Interviewer: The target is region 4 of Sigma-70 from Actinomycetes, with the sequence: MKVRVTAERSPRGWWMLESENGAVDQVRRLEHADGAIREAVAHLAGIPDADIEIEVVPVLPEGFEQAKRQAADLRAQAELLQAQAAAANRKAASALAESGLTVRDIGRLMGISPQRASQLVSSHRTD

The starting minibinder is: MSEEARELFYAALEMAVEAYRERRRPLVSETYKEIRERVLEELDAGRLTDEASTERFMAEILAEL

This is the structural model for those sequences.
Amino acid sequence: MKVRVTAERSPRGWWMLESENGAVDQVRRLEHADGAIREAVAHLAGIPDADIEIEVVPVLPEGFEQAKRQAADLRAQAELLQAQAAAANRKAASALAESGLTVRDIGRLMGISPQRASQLVSSHRTD
Amino acid sequence: MSEEARELFYAALEMAVEAYRERRRPLVSETYKEIRERVLEELDAGRLTDEASTERFMAEILAEL
């Protein structure tokens, strides 16, 4: 039997628990919610503790989902921009190599190590 | 409701949950709702002004429930 338990954060640092079948409790940490309320939930349901499956559903602060989505979008955007910058660096390094510059000089001009310049040129030279 | 009244409200609810835990009795939603309503009434009447007055009130009503 699956029983949903809502968990609401109080200003006093508790998670206030209320099960859909009418049990109430509180815990300091969400991880303790199942163990704390299980006996009461099972008692009210009239079945053994082991036959109860508890789903804890936290009540989220207003705007949490929107902020979470924005953070994910910004992270994805940053990954795209980082990939574009890396491609531009490979292209710049290759152009300098085609002009006849050594990887040592390429590194100096681009503000990177000669080793890093060599990697950029190598990754781009293939047809 | 003010920040202080909200603090006392949740302090009262915390006391109720702890009292039932100490009694080894499940607190049921119907009783919890009654407790919430009575606490709100006392707060609205201005009779709960600090944690001590809240503790005294909670001791009274939990003896009934």

Designer: Every structure and binding effect discussed here is computed, not measured.

Interviewer: The first variant is A11L/R23A. Binder A11 rests against target R12, while binder R23 has no stable contact. Is the pair predicted to weaken binding?

Designer: No, to strengthen it, and this becomes the parent sequence. L11 still rests on R12, A23 makes no lasting contact, and binder E51 loses its salt bridge to R12. Leucine may cover more of the arginine's hydrocarbon stem, but neither mutation can be credited alone.

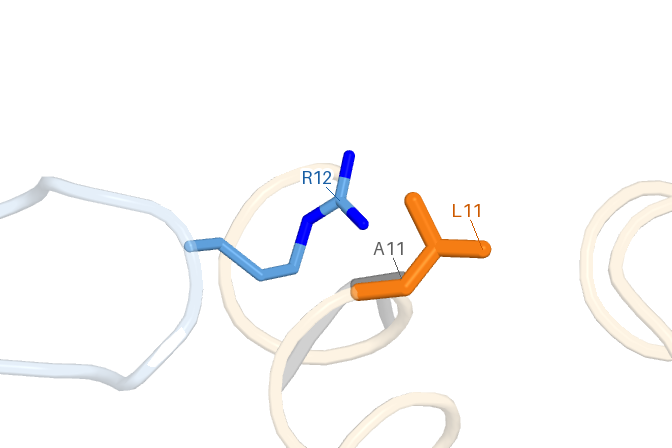
A11L beside target R12, with the old side chain gray, the new one orange and the target blue. Throughout, dashed lines are the polar contacts of just the one model drawn; the text counts only contacts that most of the models share.

Interviewer: Binder E14 forms a salt bridge with target R12 and hydrogen bonds with W14 and Q26; binder R21 pairs with target D25. True or false: E14K/R21H strengthens predicted binding.

Designer: False; it gets far weaker, with no reliable pose. Lysine puts a positive charge beside R12, a plausible cause, though histidine could contribute.

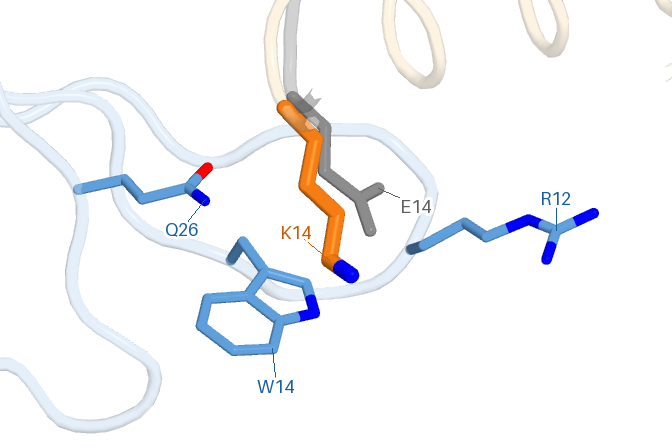
E14K with target R12, W14 and Q26.

Interviewer: Binder L11 lies against target R12. Compare L11Y with the parent sequence: which is expected to bind more tightly?

Designer: Neither; they look equivalent, so leucine stays. Tyrosine also lies against R12, and binder E51 regains its salt bridge there without evident benefit.

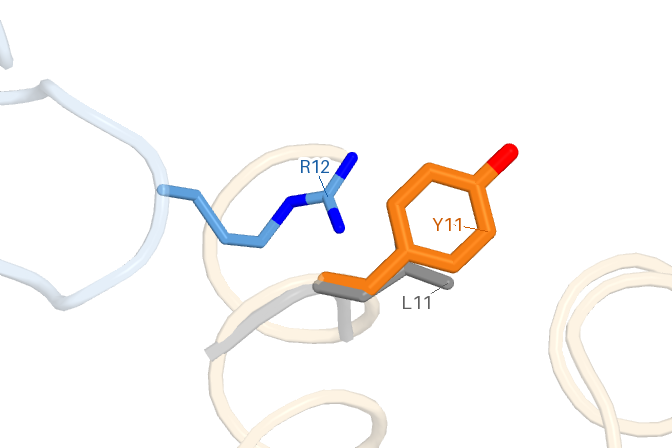
L11Y with target R12.

Interviewer: Binder P26, in a loop, has no persistent target contact. Does P26I do anything to modelled binding?

Designer: Yes, it strengthens it, and is carried forward. Isoleucine reaches A40, H43 and L44 on a target helix. Its branched, nonpolar side chain probably buries a largely hydrophobic patch that proline left underused.

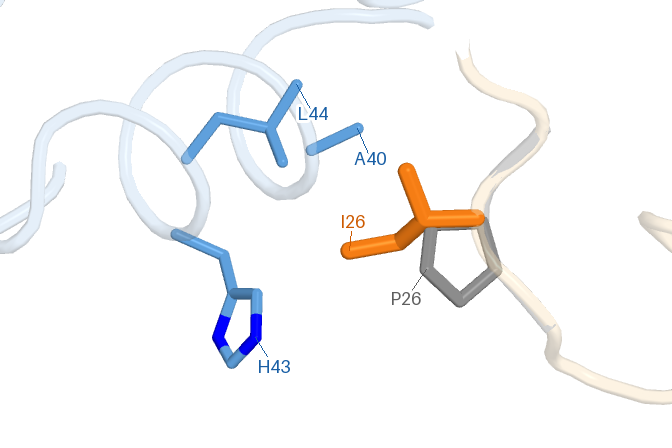
P26I with target A40, H43 and L44.

Interviewer: Binder Y10 sits against target S10, P11 and R12. Binder R21 pairs with target D25 and hydrogen bonds to the Q26 backbone. Characterise the predicted outcome of Y10M/R21N.

Designer: Severely impaired binding, and no trustworthy pose. Losing a flat ring against the target's loop could matter, as could losing the charge pair; this variant cannot separate them.

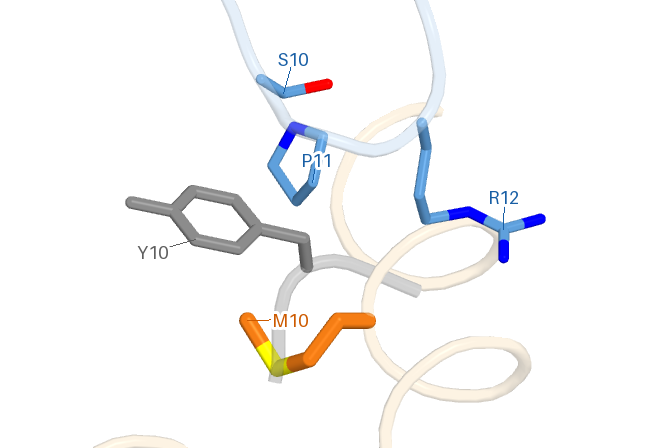
Y10M laid onto the parent's pose, with target S10, P11 and R12.

Interviewer: Y10V changes only the tyrosine on that target loop. Does it weaken computed binding?

Designer: Yes, greatly. The pose shifts and valine finds no stable contact. Binder R6 loses its contact with target P11, and binder E14 its hydrogen bond to target W14. Valine seems too short to replace the ring, and it also favors helices less.

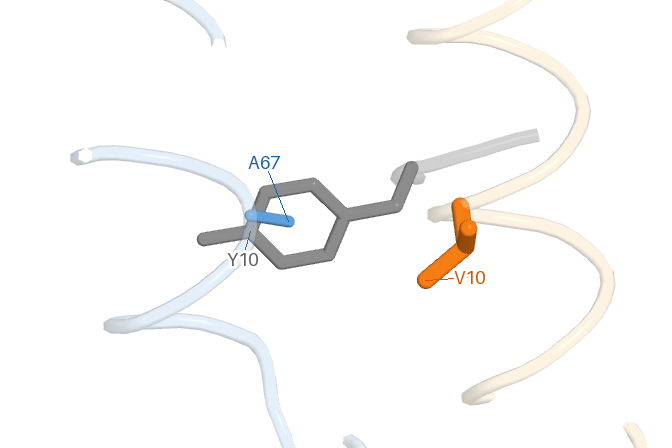
Y10V with target A67, the old binder laid onto the new pose.

Interviewer: Binder loop residue L27 touches target V24, and their backbones are hydrogen bonded. True or false: L27Y improves predicted binding.

Designer: False; it gets weaker. Tyrosine keeps both interactions, and binder Y32 gains contact with target E18, so the contacts don't explain the loss.

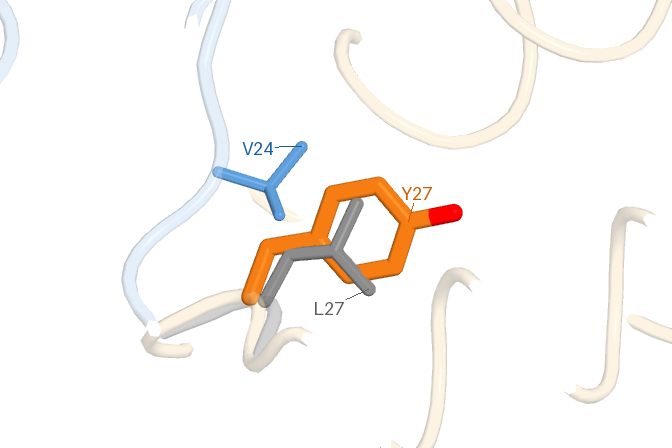
L27Y with target V24.

Interviewer: Y10R replaces the binder ring against target S10, P11 and R12. Which should bind more tightly, variant or parent?

Designer: The parent, by a wide predicted margin; the variant has no dependable pose. Arginine is long enough but brings a positive charge near R12. Like methionine and valine, it also lacks an aromatic ring, which may be the common problem.

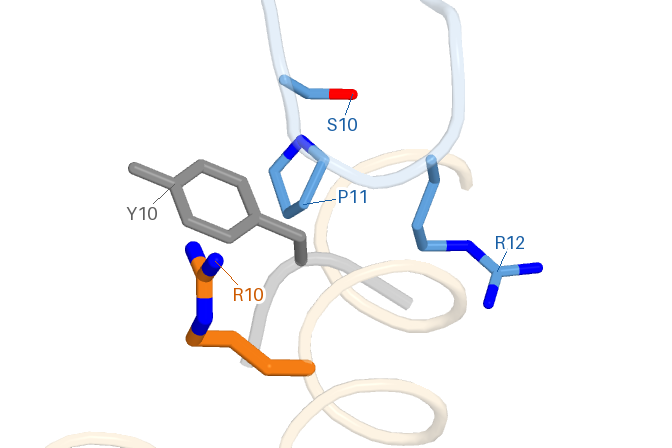
Y10R laid onto the parent's pose, with target S10, P11 and R12.

Interviewer: Binder R21 engages target D25 and Q26. Binder S29 hydrogen bonds to target E18 and sits against G22, bonding backbone to backbone. Does R21Q/S29G affect modelled binding at all?

Designer: Yes, it weakens it sharply. Q21 hydrogen bonds to D25, while G29 keeps only the backbone bond. Binder E7 loses its salt bridge to target R12, and binder E14 its backbone hydrogen bond with target Q26. Glycine removes a hydroxyl and may loosen the second helix, though its share of the loss is uncertain.

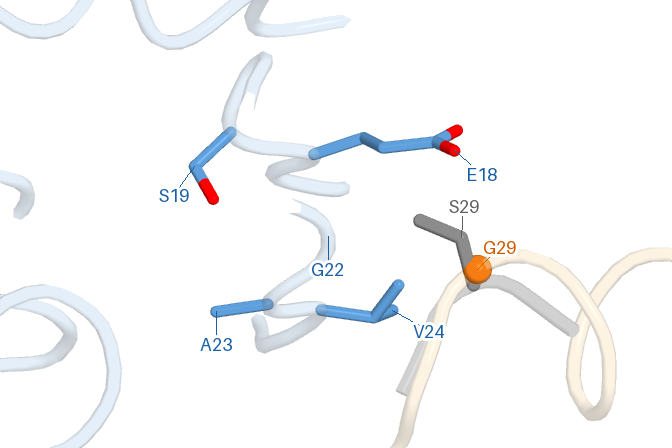
S29G with target E18, S19, G22, A23 and V24.

Interviewer: L11Q puts a polar side chain where binder leucine meets target R12. Characterise the expected outcome.

Designer: Unchanged binding is predicted, and leucine stays. Glutamine still lies along R12, and binder Y10 picks up target M16. Position 11 apparently need not be hydrophobic.

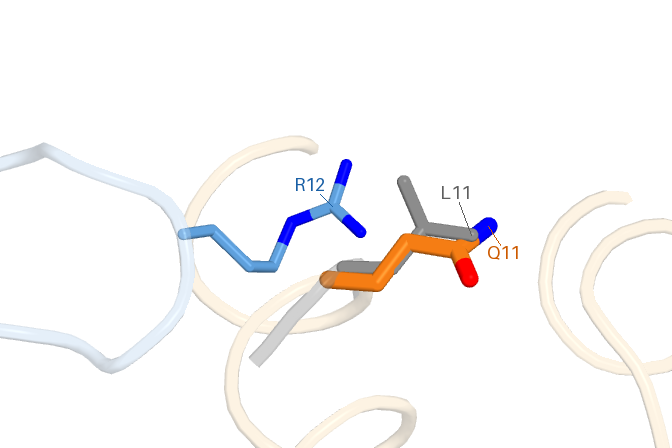
L11Q with target R12.

Interviewer: Binder Y32, in the second helix, leans on target V24. Is Y32L predicted to weaken binding?

Designer: Yes, it is. Leucine still touches V24, but perhaps covers this part of the target's strand less well than a broad ring.

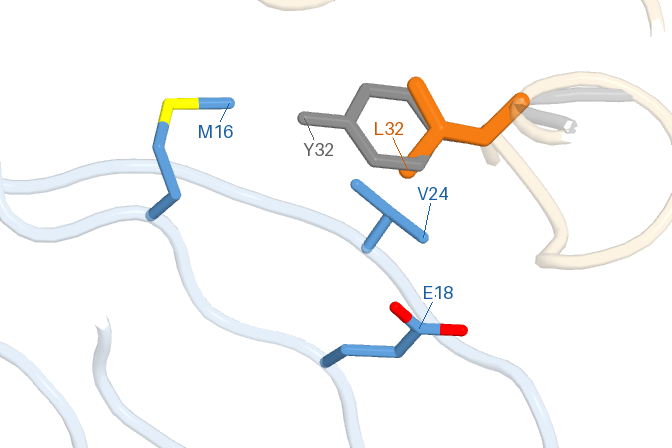
Y32L with target M16, E18 and V24.

Interviewer: L11Y again replaces the leucine against target R12, now in a parent carrying I26. True or false: it strengthens computed binding.

Designer: False; binding is essentially unchanged, and it isn't kept. Tyrosine again rests on R12, which seems to accept quite different neighbors here.

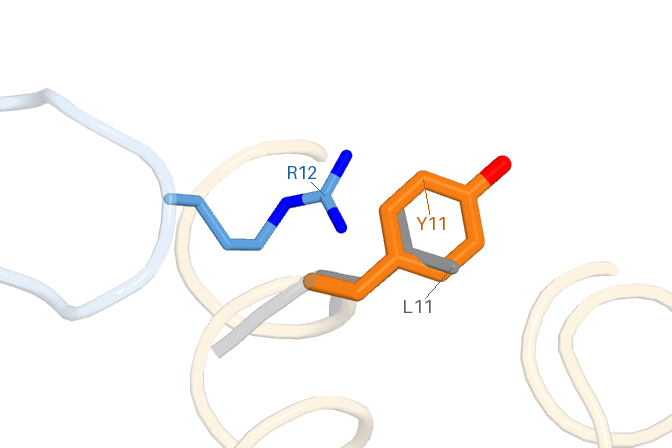
L11Y with target R12.

Interviewer: Binder L13, in the first helix, only grazes target M16. Compare L13F with the parent: which is predicted to bind more tightly?

Designer: The parent. Phenylalanine does reach target M16 and V24, and binder Y10 gains M16, but binder E14 loses its backbone hydrogen bond with target Q26. The extra bulk may nudge the helix out of place, so more contact need not help.

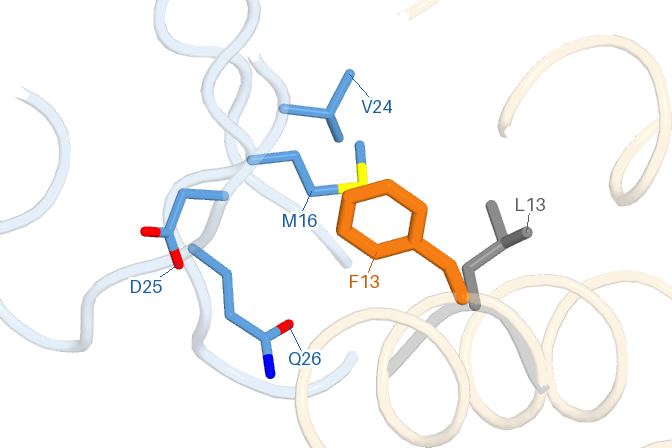
L13F with target M16, V24, D25 and Q26.

Interviewer: Binder L13 brushes target M16, and binder I26 covers target A40, H43 and L44. Does L13A/I26P do anything to predicted binding?

Designer: Yes, it weakens it greatly. A13 still skims M16, while P26 hardly reaches A40 and H43 and loses L44. Undoing the earlier gain at 26 probably explains part of this; alanine may also weaken the binder's own packing.

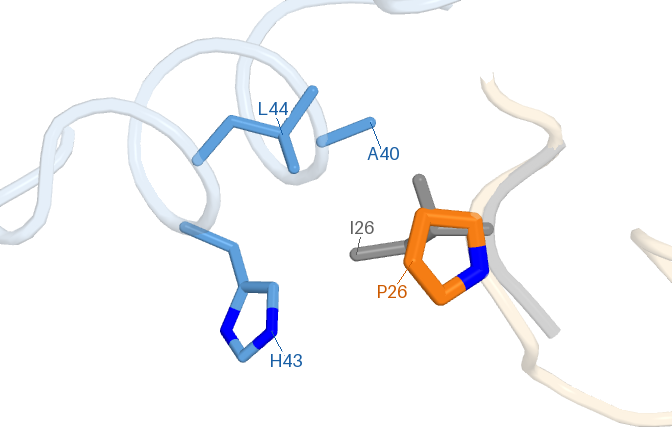
I26P with target A40, H43 and L44.

Interviewer: Binder R6, early in the first helix, rests against target P11. Characterise the modelled outcome of R6F.

Designer: Strongly impaired binding. The pose moves and phenylalanine has no lasting contact. Binder E7 loses its salt bridge and Y10 its packing, both with target R12, and binder E14 loses its hydrogen bond to target W14. A rigid ring may fit poorly where a flexible, charged chain lay.

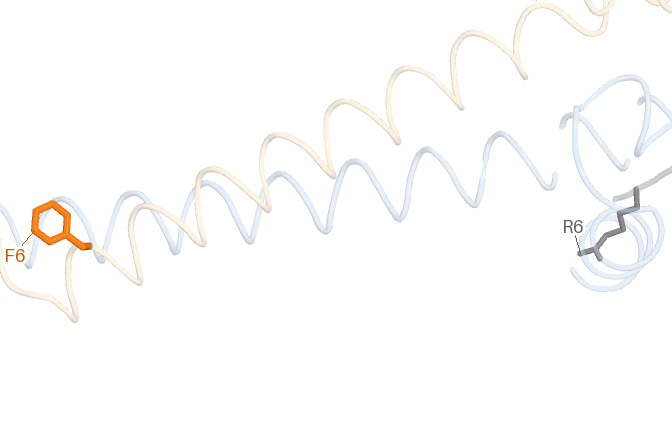
R6F, with the old binder laid onto the new pose and no target residue near enough to draw.

Interviewer: Binder Y10 contacts target S10, P11 and R12, and binder L27 contacts target V24. Is Y10F/L27F expected to weaken binding?

Designer: No, predicted binding looks unaffected, and the parent stays. F10 touches target E8, S10, P11 and M16, F27 keeps both interactions with V24, and binder E14 loses its hydrogen bond to target W14. This suggests the ring at 10 matters more than its hydroxyl. At 27, tyrosine's hydroxyl may have been the trouble, although these two mutations could be offsetting each other.

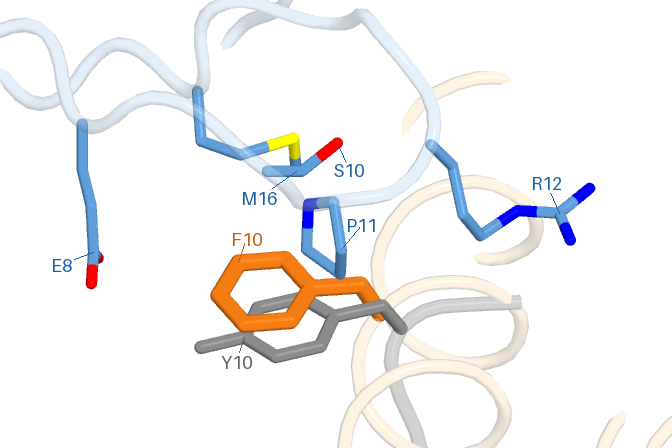
Y10F with target E8, S10, P11, R12 and M16.

Interviewer: R21S replaces the binder arginine that pairs with target D25 and bonds to the Q26 backbone. True or false: predicted binding strengthens.

Designer: False; it is about the same, and arginine stays. Serine makes no stable contact, so the salt bridge appears dispensable. That casts suspicion on E14K, Y10M and S29G in the earlier pairs, without proving it, since each pair had a different residue at 21.

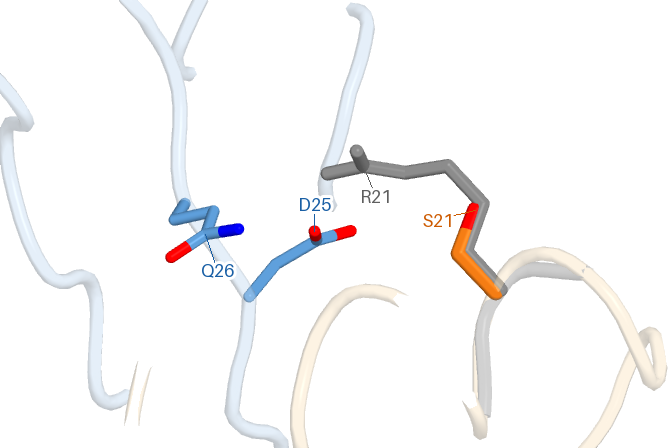
R21S with target D25 and Q26.

Interviewer: Binder loop residue V28 sits against target L44. Which is expected to bind more tightly, V28T or the parent?

Designer: V28T, which becomes the new parent. Threonine no longer packs against L44 and only brushes target G22 and V24. The contacts don't account for the gain; a similarly shaped but more polar residue may suit the loop just before the second helix.

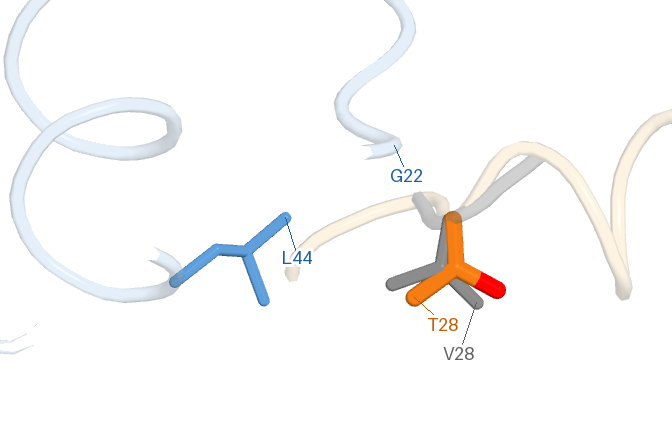
V28T with target G22 and L44.

Interviewer: Which design comes out best overall?

Designer: The one carrying A11L/R23A/P26I/V28T, with a confidently modelled interface and far stronger predicted binding than the start: MSEEARELFYLALEMAVEAYREARRILTSETYKEIRERVLEELDAGRLTDEASTERFMAEILAEL

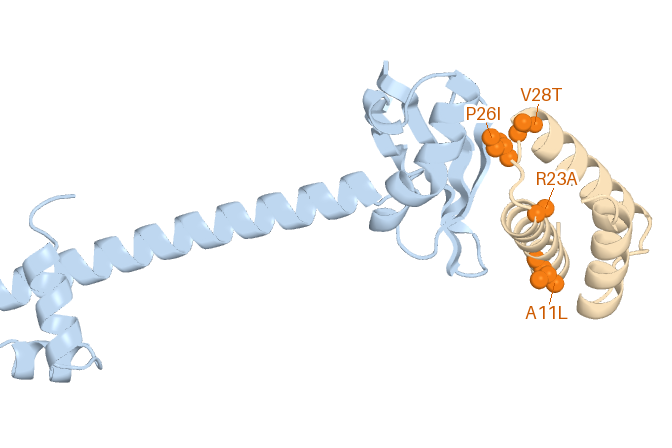
The final complex, with the target pale blue, the binder pale orange and the side chains that differ from the start as orange spheres.

Interviewer: What does this target want from a binder?

Designer: Along the target loop from S10 to R12, the predictions favor an aromatic ring at binder position 10 and arginine over phenylalanine at 6. They favor keeping binder E14, which links target R12, W14 and Q26, though it was never changed alone.

In the binder's loop, they favor isoleucine at 26 against target A40, H43 and L44, leucine or possibly phenylalanine at 27 against target V24, and threonine at 28. In the second helix, they favor tyrosine at 32 and, less certainly, serine at 29 for its hydrogen bond to target E18.

Binder position 11 accepts leucine, tyrosine or glutamine, and 21 can give up its salt bridge. The predictions argue against valine or arginine at 10, phenylalanine at 13, proline at 26, tyrosine at 27, leucine at 32 and, probably, a positive charge at 14 facing target R12.